The target is a lipocalin-like domain-containing protein from Flavobacterium.

Target sequence: MKKQSILFLLTLIIGTVFTSCTKDISGPVDMNYLEGKWNFNKSTASSSGFTIPYSTDYLKNEDGCNKDYVEFITGGIVRFGDYKPNCVFEEKIGTWSQNGNSIIINVVGSNFNGTFDVASLSANELILKIDGTYGGKSGTLNLYFAK

Starting binder: SEEKEKKLEKLLENPTAEDLKKAIEAVDLSPKKKAKRDKQADELKAIKEANPEKKEAVEFAMNLFLLEVLLGNIFEALSVPEEEQKEYYLAVVQ

Co-folded model of the target and the binder:
């Protein structure tokens, strides 16, 4: 009942309770800045033109530890570095590819599996976003990274 | 455990904020996890009270917060190893 039942239940929850709302892509983002190591800073939530602080369990830095990171490498290789309680470090390796202003990331056993829209990208800032509808309320979870 | 699964299924078919709050309160948490959850809940309430124009953003964040709390309660109740918890988060946010 443990692991398989939890996965099945969560799949049902996603299929029956919450739907993701995909919005049209705004103007192009210069994806040439993407390669390199990006440290996670913070998250926020936004809806209806307003952004507020929101700390997500999806991706968090551990207090007193180095920052979690995602590193995009030429040739479609990606590394995800995760600092856990007591600063126990684990790095996982996967693949990435670009689809317009979106990035498809596959790092098995990590939070970085799926499609992430790029809301902002410059030489020193990367903002990834996940649009969603939860309990009938639509909005965006924003994940902020820096070099 | 089977009865808990049925309650979760019913709750998540058509959840209200009150239903989610009751489900969250039914699970014993470590004092540290409870304190972090209470702090963010208080912060969201304060933002809503001070900024009525941001109501939609706060309500979205509250619903996402409650979903993340529910997932954490499920993981705690079923003793899910941390690396497996990440797979479930992926299924939820995608």

All structures and binding outcomes here are computational predictions, not measurements.

Trial 1 makes L90D in the binder's helix 6, and predicted binding is essentially unchanged. The leucine rests against target N113, whereas the aspartate only grazes that residue and target Y58, S110 and N111. The leucine's contact seems to contribute little. The starting design remains the template, the best design so far, on which each trial builds.

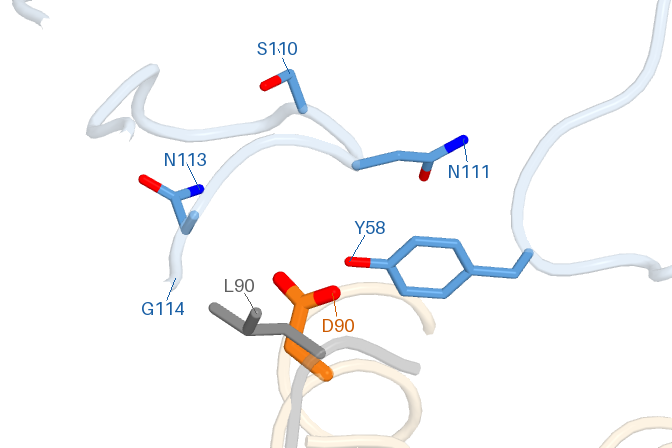
L90D near target Y58, S110, N111 and N113, with the old side chain gray, the new one orange and target residues blue. Only one of the repeated predictions is pictured each time, with dashes for its possible hydrogen bonds; the discussion ignores those that don't recur across predictions.

Trial 2, E2L, improves predicted binding. Neither side chain makes lasting contact with the target from this position in helix 1. Elsewhere, binder Y89 trades its hydrogen bond to target D57 for contact with target Y58, and binder E84 loses its salt bridge to target K3. These changes do not clearly explain the gain. E2L enters the template.

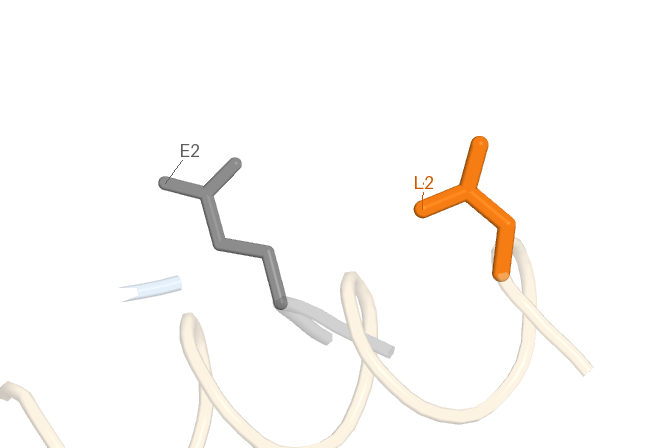
E2L, with the old binder laid onto the new pose and no target residue close enough to draw.

With L12M in trial 3, predicted binding stays about level. The leucine in helix 1 only brushes target I13, while the longer methionine reaches target M1, S5, F8 and L9. Binder L8, L20 and L70 also gain contacts with this greasy N-terminal stretch, but covering more of it brings no evident benefit. The substitution is not kept.

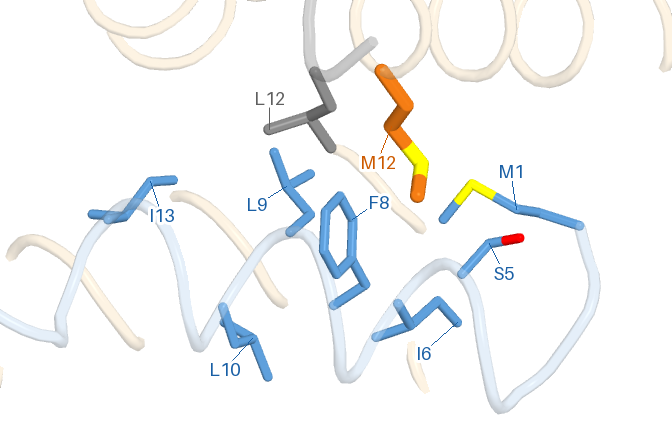
L12M beside target M1, S5, F8, L9 and I13.

Trial 4 combines P15M+E59S+F60E, and predicted binding is sharply reduced. The variant has no reliable docking position, so only the old contacts can be read. Binder P15 lies in a loop with no regular target contact. In helix 4, E59 forms a salt bridge with target K137, and F60 nestles among target A45, Y134 and K137 through T140. Serine gives up the charge pair, and glutamate puts a charge where a ring was sheltered. Either could account for the loss, and the variant is dropped.

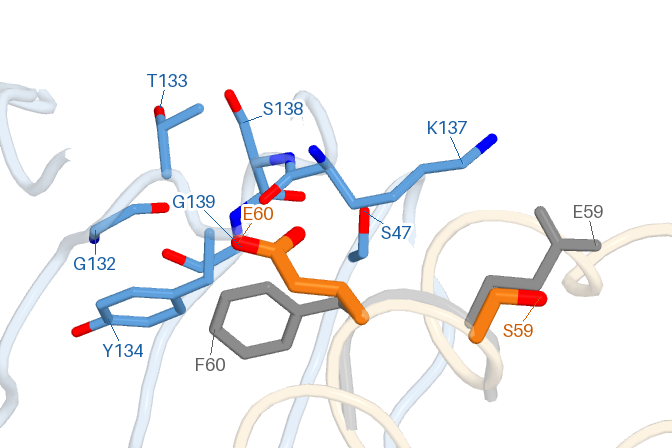
F60E and E59S near target Y134, K137, S138 and G139, with the variant laid onto the template's pose.

Trial 5 tests L12S+E68P and greatly reduces predicted binding. No dependable complex emerges. Binder L12 has little contact to lose, but E68 in helix 4 hydrogen-bonds to target Y54, T56 and the backbone of D57. Proline cannot make those side-chain bonds and tends to disrupt helices, so it is the likelier cause, though it is not tested alone. The template stands.

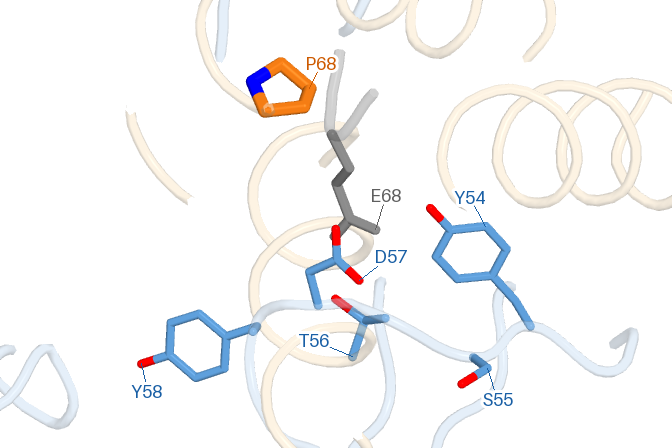
E68P beside target Y54, T56 and D57, with the variant laid onto the template's pose.

In trial 6, L64Q alone reduces predicted binding drastically. The leucine projects from helix 4 against target Y54, Y134 and L141, and with glutamine the binder's placement becomes uncertain. The probable reason is that a polar amide is costly to bury among aromatic and aliphatic side chains. L64 stays.

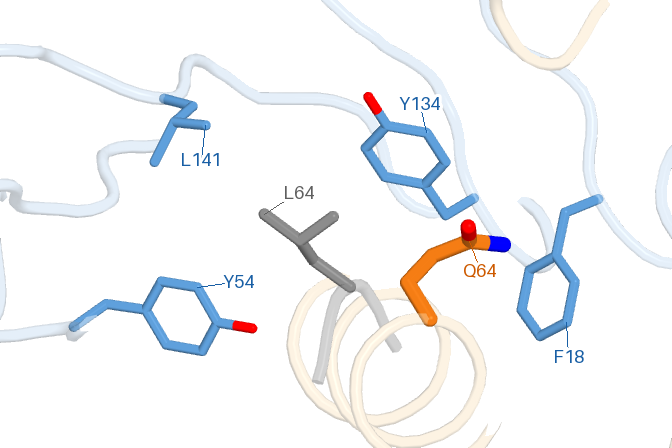
L64Q among target Y54, Y134 and L141, with the variant laid onto the template's pose.

Trial 7 makes F60L+L64I, and predicted binding is heavily reduced. The variant cannot be placed with confidence. The original binder residues flank target Y134, and both replacements are still hydrophobic. However, leucine lacks phenylalanine's flat ring, and isoleucine branches closer to the backbone than leucine. Shape thus appears to matter at one or both positions. Neither substitution is retained.

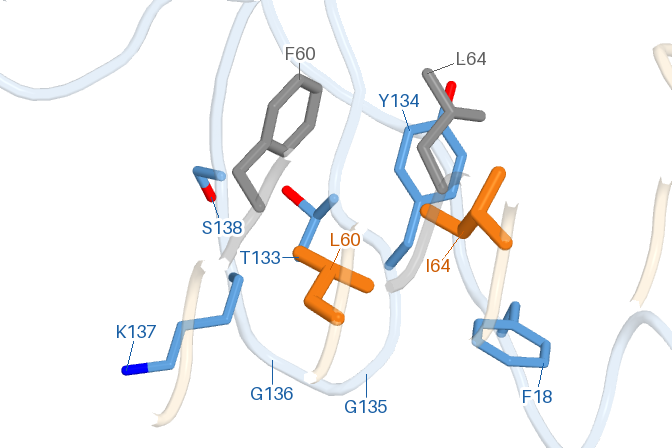
F60L and L64I around target Y134, G135 and K137, with the variant laid onto the template's pose.

For L44M+E68Q+L90Q in trial 8, predicted binding is again much reduced. No trustworthy arrangement is found. Binder L44 only skims target I52, P53 and Y54, while L90 lies against target Y58, N111 and N113. Glutamine at 68 keeps glutamate's length but replaces a charged oxygen with a hydrogen-bond donor, which may upset the bonds to target Y54 and T56. The three effects cannot be separated, and the variant is discarded.

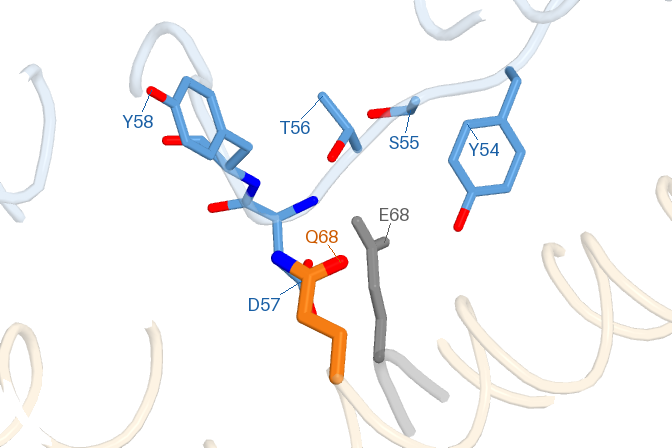
E68Q beside target Y54, T56 and D57, with the variant laid onto the template's pose.

Trial 9, F60H+F65M, leaves predicted binding severely reduced. The binding geometry is too uncertain to read. Histidine offers a smaller, more polar ring for the site beside target Y134. Binder F65 leans on target Y54 and also hydrogen-bonds to it through the backbone. Methionine could keep that bond but not the aromatic contact. One or both phenylalanines seem important, and both stay.

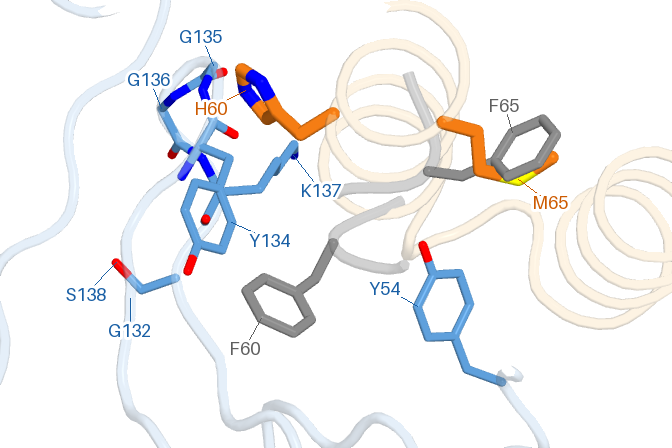
F60H and F65M near target Y54, Y134 and K137, with the variant laid onto the template's pose.

Trial 10 introduces F65V+E68T+Q94E, and predicted binding is reduced by a wide margin. Again the binder has no credible placement. Its terminal Q94 has only glancing contacts, whereas F65 and E68 both engage target Y54. Valine and threonine are shorter and less suited to a helix, so lost reach or a weakened helix 4 could be responsible. None is carried forward.

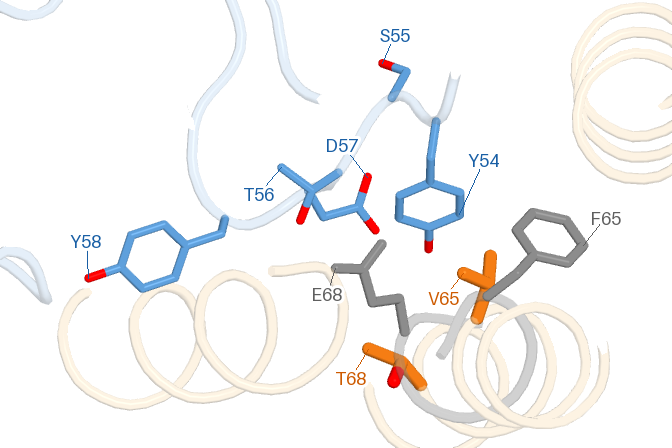
E68T and F65V near target Y54, T56 and D57, with the variant laid onto the template's pose.

With R37K+I74P in trial 11, predicted binding is improved. Binder R37 in helix 3 has no persistent contact, but the lysine forms a salt bridge with target D57. In helix 5, I74 touches target L10, while the proline sits against D57. The pose also shifts: binder L12 meets target G135, and the backbone of binder E13 bonds to target K137, while binder L64 loses touch with target L141. The gain may come from the new charge pair, the repositioning or both. This variant becomes the template.

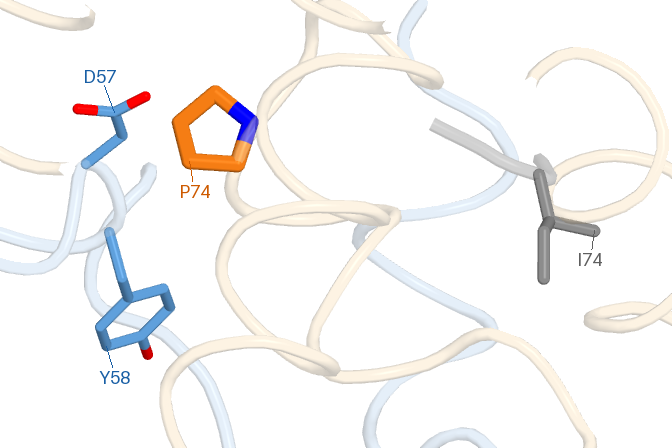
I74P beside target D57 and Y58, with the old binder laid onto the new pose.

Trial 12 makes L12M+K45Q+F75G and improves predicted binding further. Binder position 12 touches target G135 with either side chain, and position 45 stays clear of the target. F75 lies against target S110 and N111, whereas the glycine hydrogen-bonds to N111 through its backbone. Removing the ring may let helix 5 approach this loop, although no variant isolates that effect. Binder F60 also gains contact with target S47. All three substitutions are carried forward.

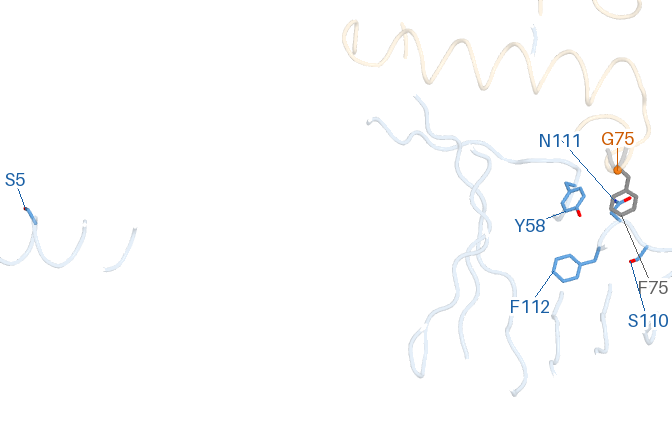
F75G near target Y58, S110, N111 and F112.

In trial 13, E59D+E82F leaves predicted binding about the same. The shorter aspartate still touches target K137 but loses the salt bridge, while binder E13 forms one with that lysine, perhaps compensating. In helix 6, position 82 exchanges contact with target T133 for contact with G135, with no apparent net reward for the ring. The template is unchanged.

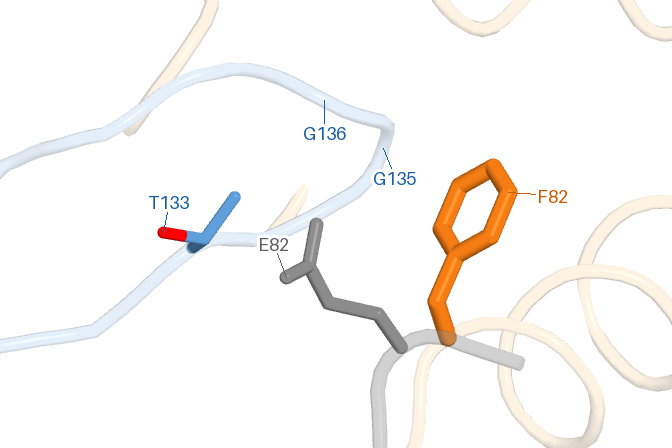
E82F near target T133, G135 and G136.

Trial 14 pairs K36R+E68F, and predicted binding is reduced. Binder K36 forms a salt bridge with target D63; the arginine pairs with target E62 instead and sits near the like-charged target K60. Phenylalanine at 68 still touches target Y54 but forfeits the hydrogen bonds to Y54, T56 and the D57 backbone. Those bonds may be worth more than relieving the repulsion between binder E68 and target D57, though the arginine could share the blame. The pair is set aside.

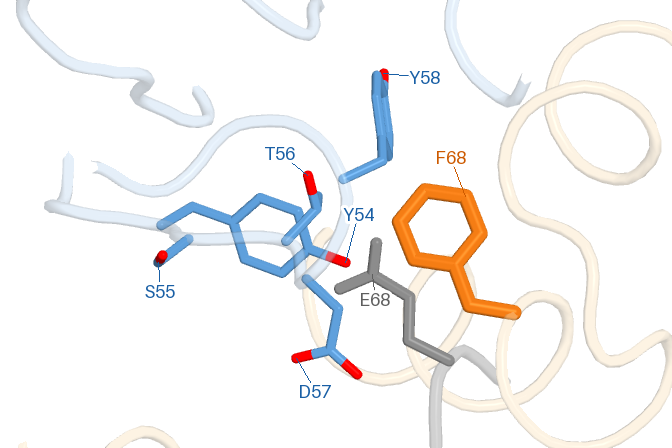
E68F beside target Y54, T56 and D57.

K33H, in trial 15, makes no appreciable difference to predicted binding. The lysine in helix 3 has no consistent partner, while the histidine hydrogen-bonds to target D57. That aspartate already pairs with binder K37, so another polar partner may add little. The substitution is not adopted.

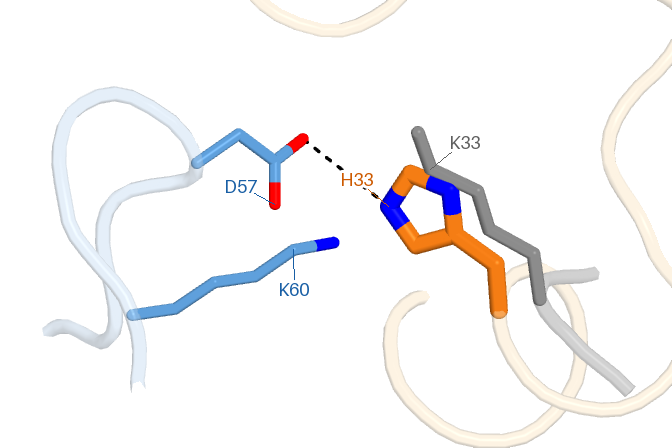
K33H near target D57 and K60.

Trial 16 tests L64F+Y89V and reduces predicted binding. The phenylalanine keeps the leucine's contacts with target Y54 and Y134 and also reaches L141. Binder E68, however, loses its packing against Y54, and binder G75 its bond to target N111, which may reflect crowding. Binder Y89 touches target G135 and hydrogen-bonds to its backbone, whereas valine loses both interactions. Either substitution could be at fault, and neither is kept.

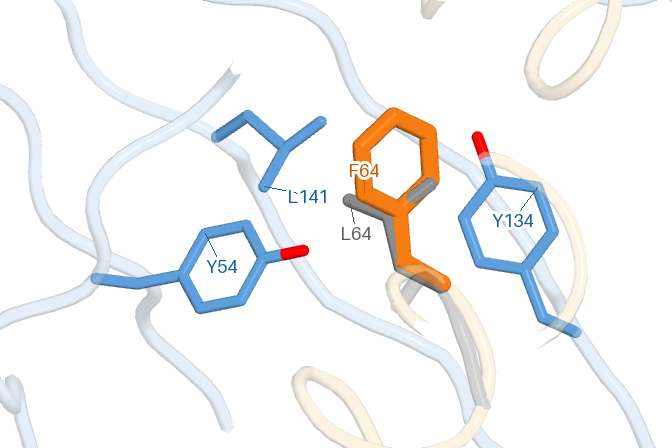
L64F among target Y54, Y134 and L141, with the old binder laid onto the new pose.

The best design is the template from trial 12, carrying E2L+L12M+R37K+K45Q+I74P+F75G. Its predicted binding is greatly improved over the start, and its interface is modelled with confidence.

Final binder: SLEKEKKLEKLMENPTAEDLKKAIEAVDLSPKKKAKKDKQADELQAIKEANPEKKEAVEFAMNLFLLEVLLGNPGEALSVPEEEQKEYYLAVVQ

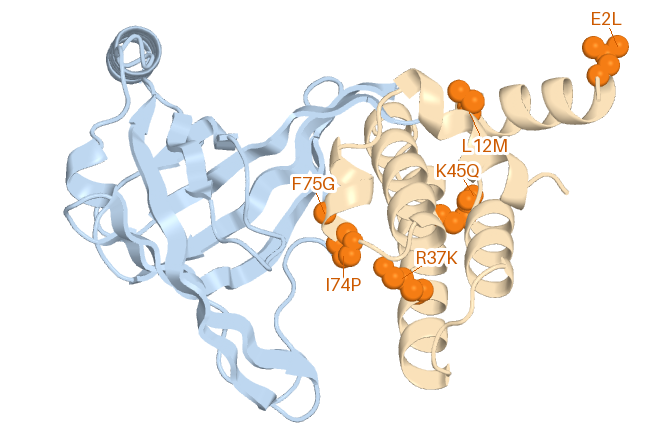
The whole final complex, with the target pale blue, the binder pale orange and side chains that differ from the start as orange spheres.

The predictions favor a binder whose helix 4 presents a closely fitted hydrophobic face to target Y54 and Y134: phenylalanine at 60 and 65 and leucine at 64, followed by a glutamate at 68 that bonds to target Y54, T56 and the D57 backbone. Every variant altering one of these positions has reduced predicted binding, although only L64Q is tested alone.

Around that core, the favored design has acidic side chains at 56 and 59 facing target K137, lysines at 36 and 37 facing target D63 and D57, and a tyrosine at 89 bonding to the target G135 backbone. Proline at 74 and glycine at 75, each introduced alongside other substitutions, sit close to the target's D57 and N111 loops. The predictions argue against a polar side chain at 64, and suggest caution with even conservative swaps in the core or any loss of the hydrogen bonds at 68. Extra contacts with the target's N-terminal stretch or another partner for its D57 bring no predicted gain.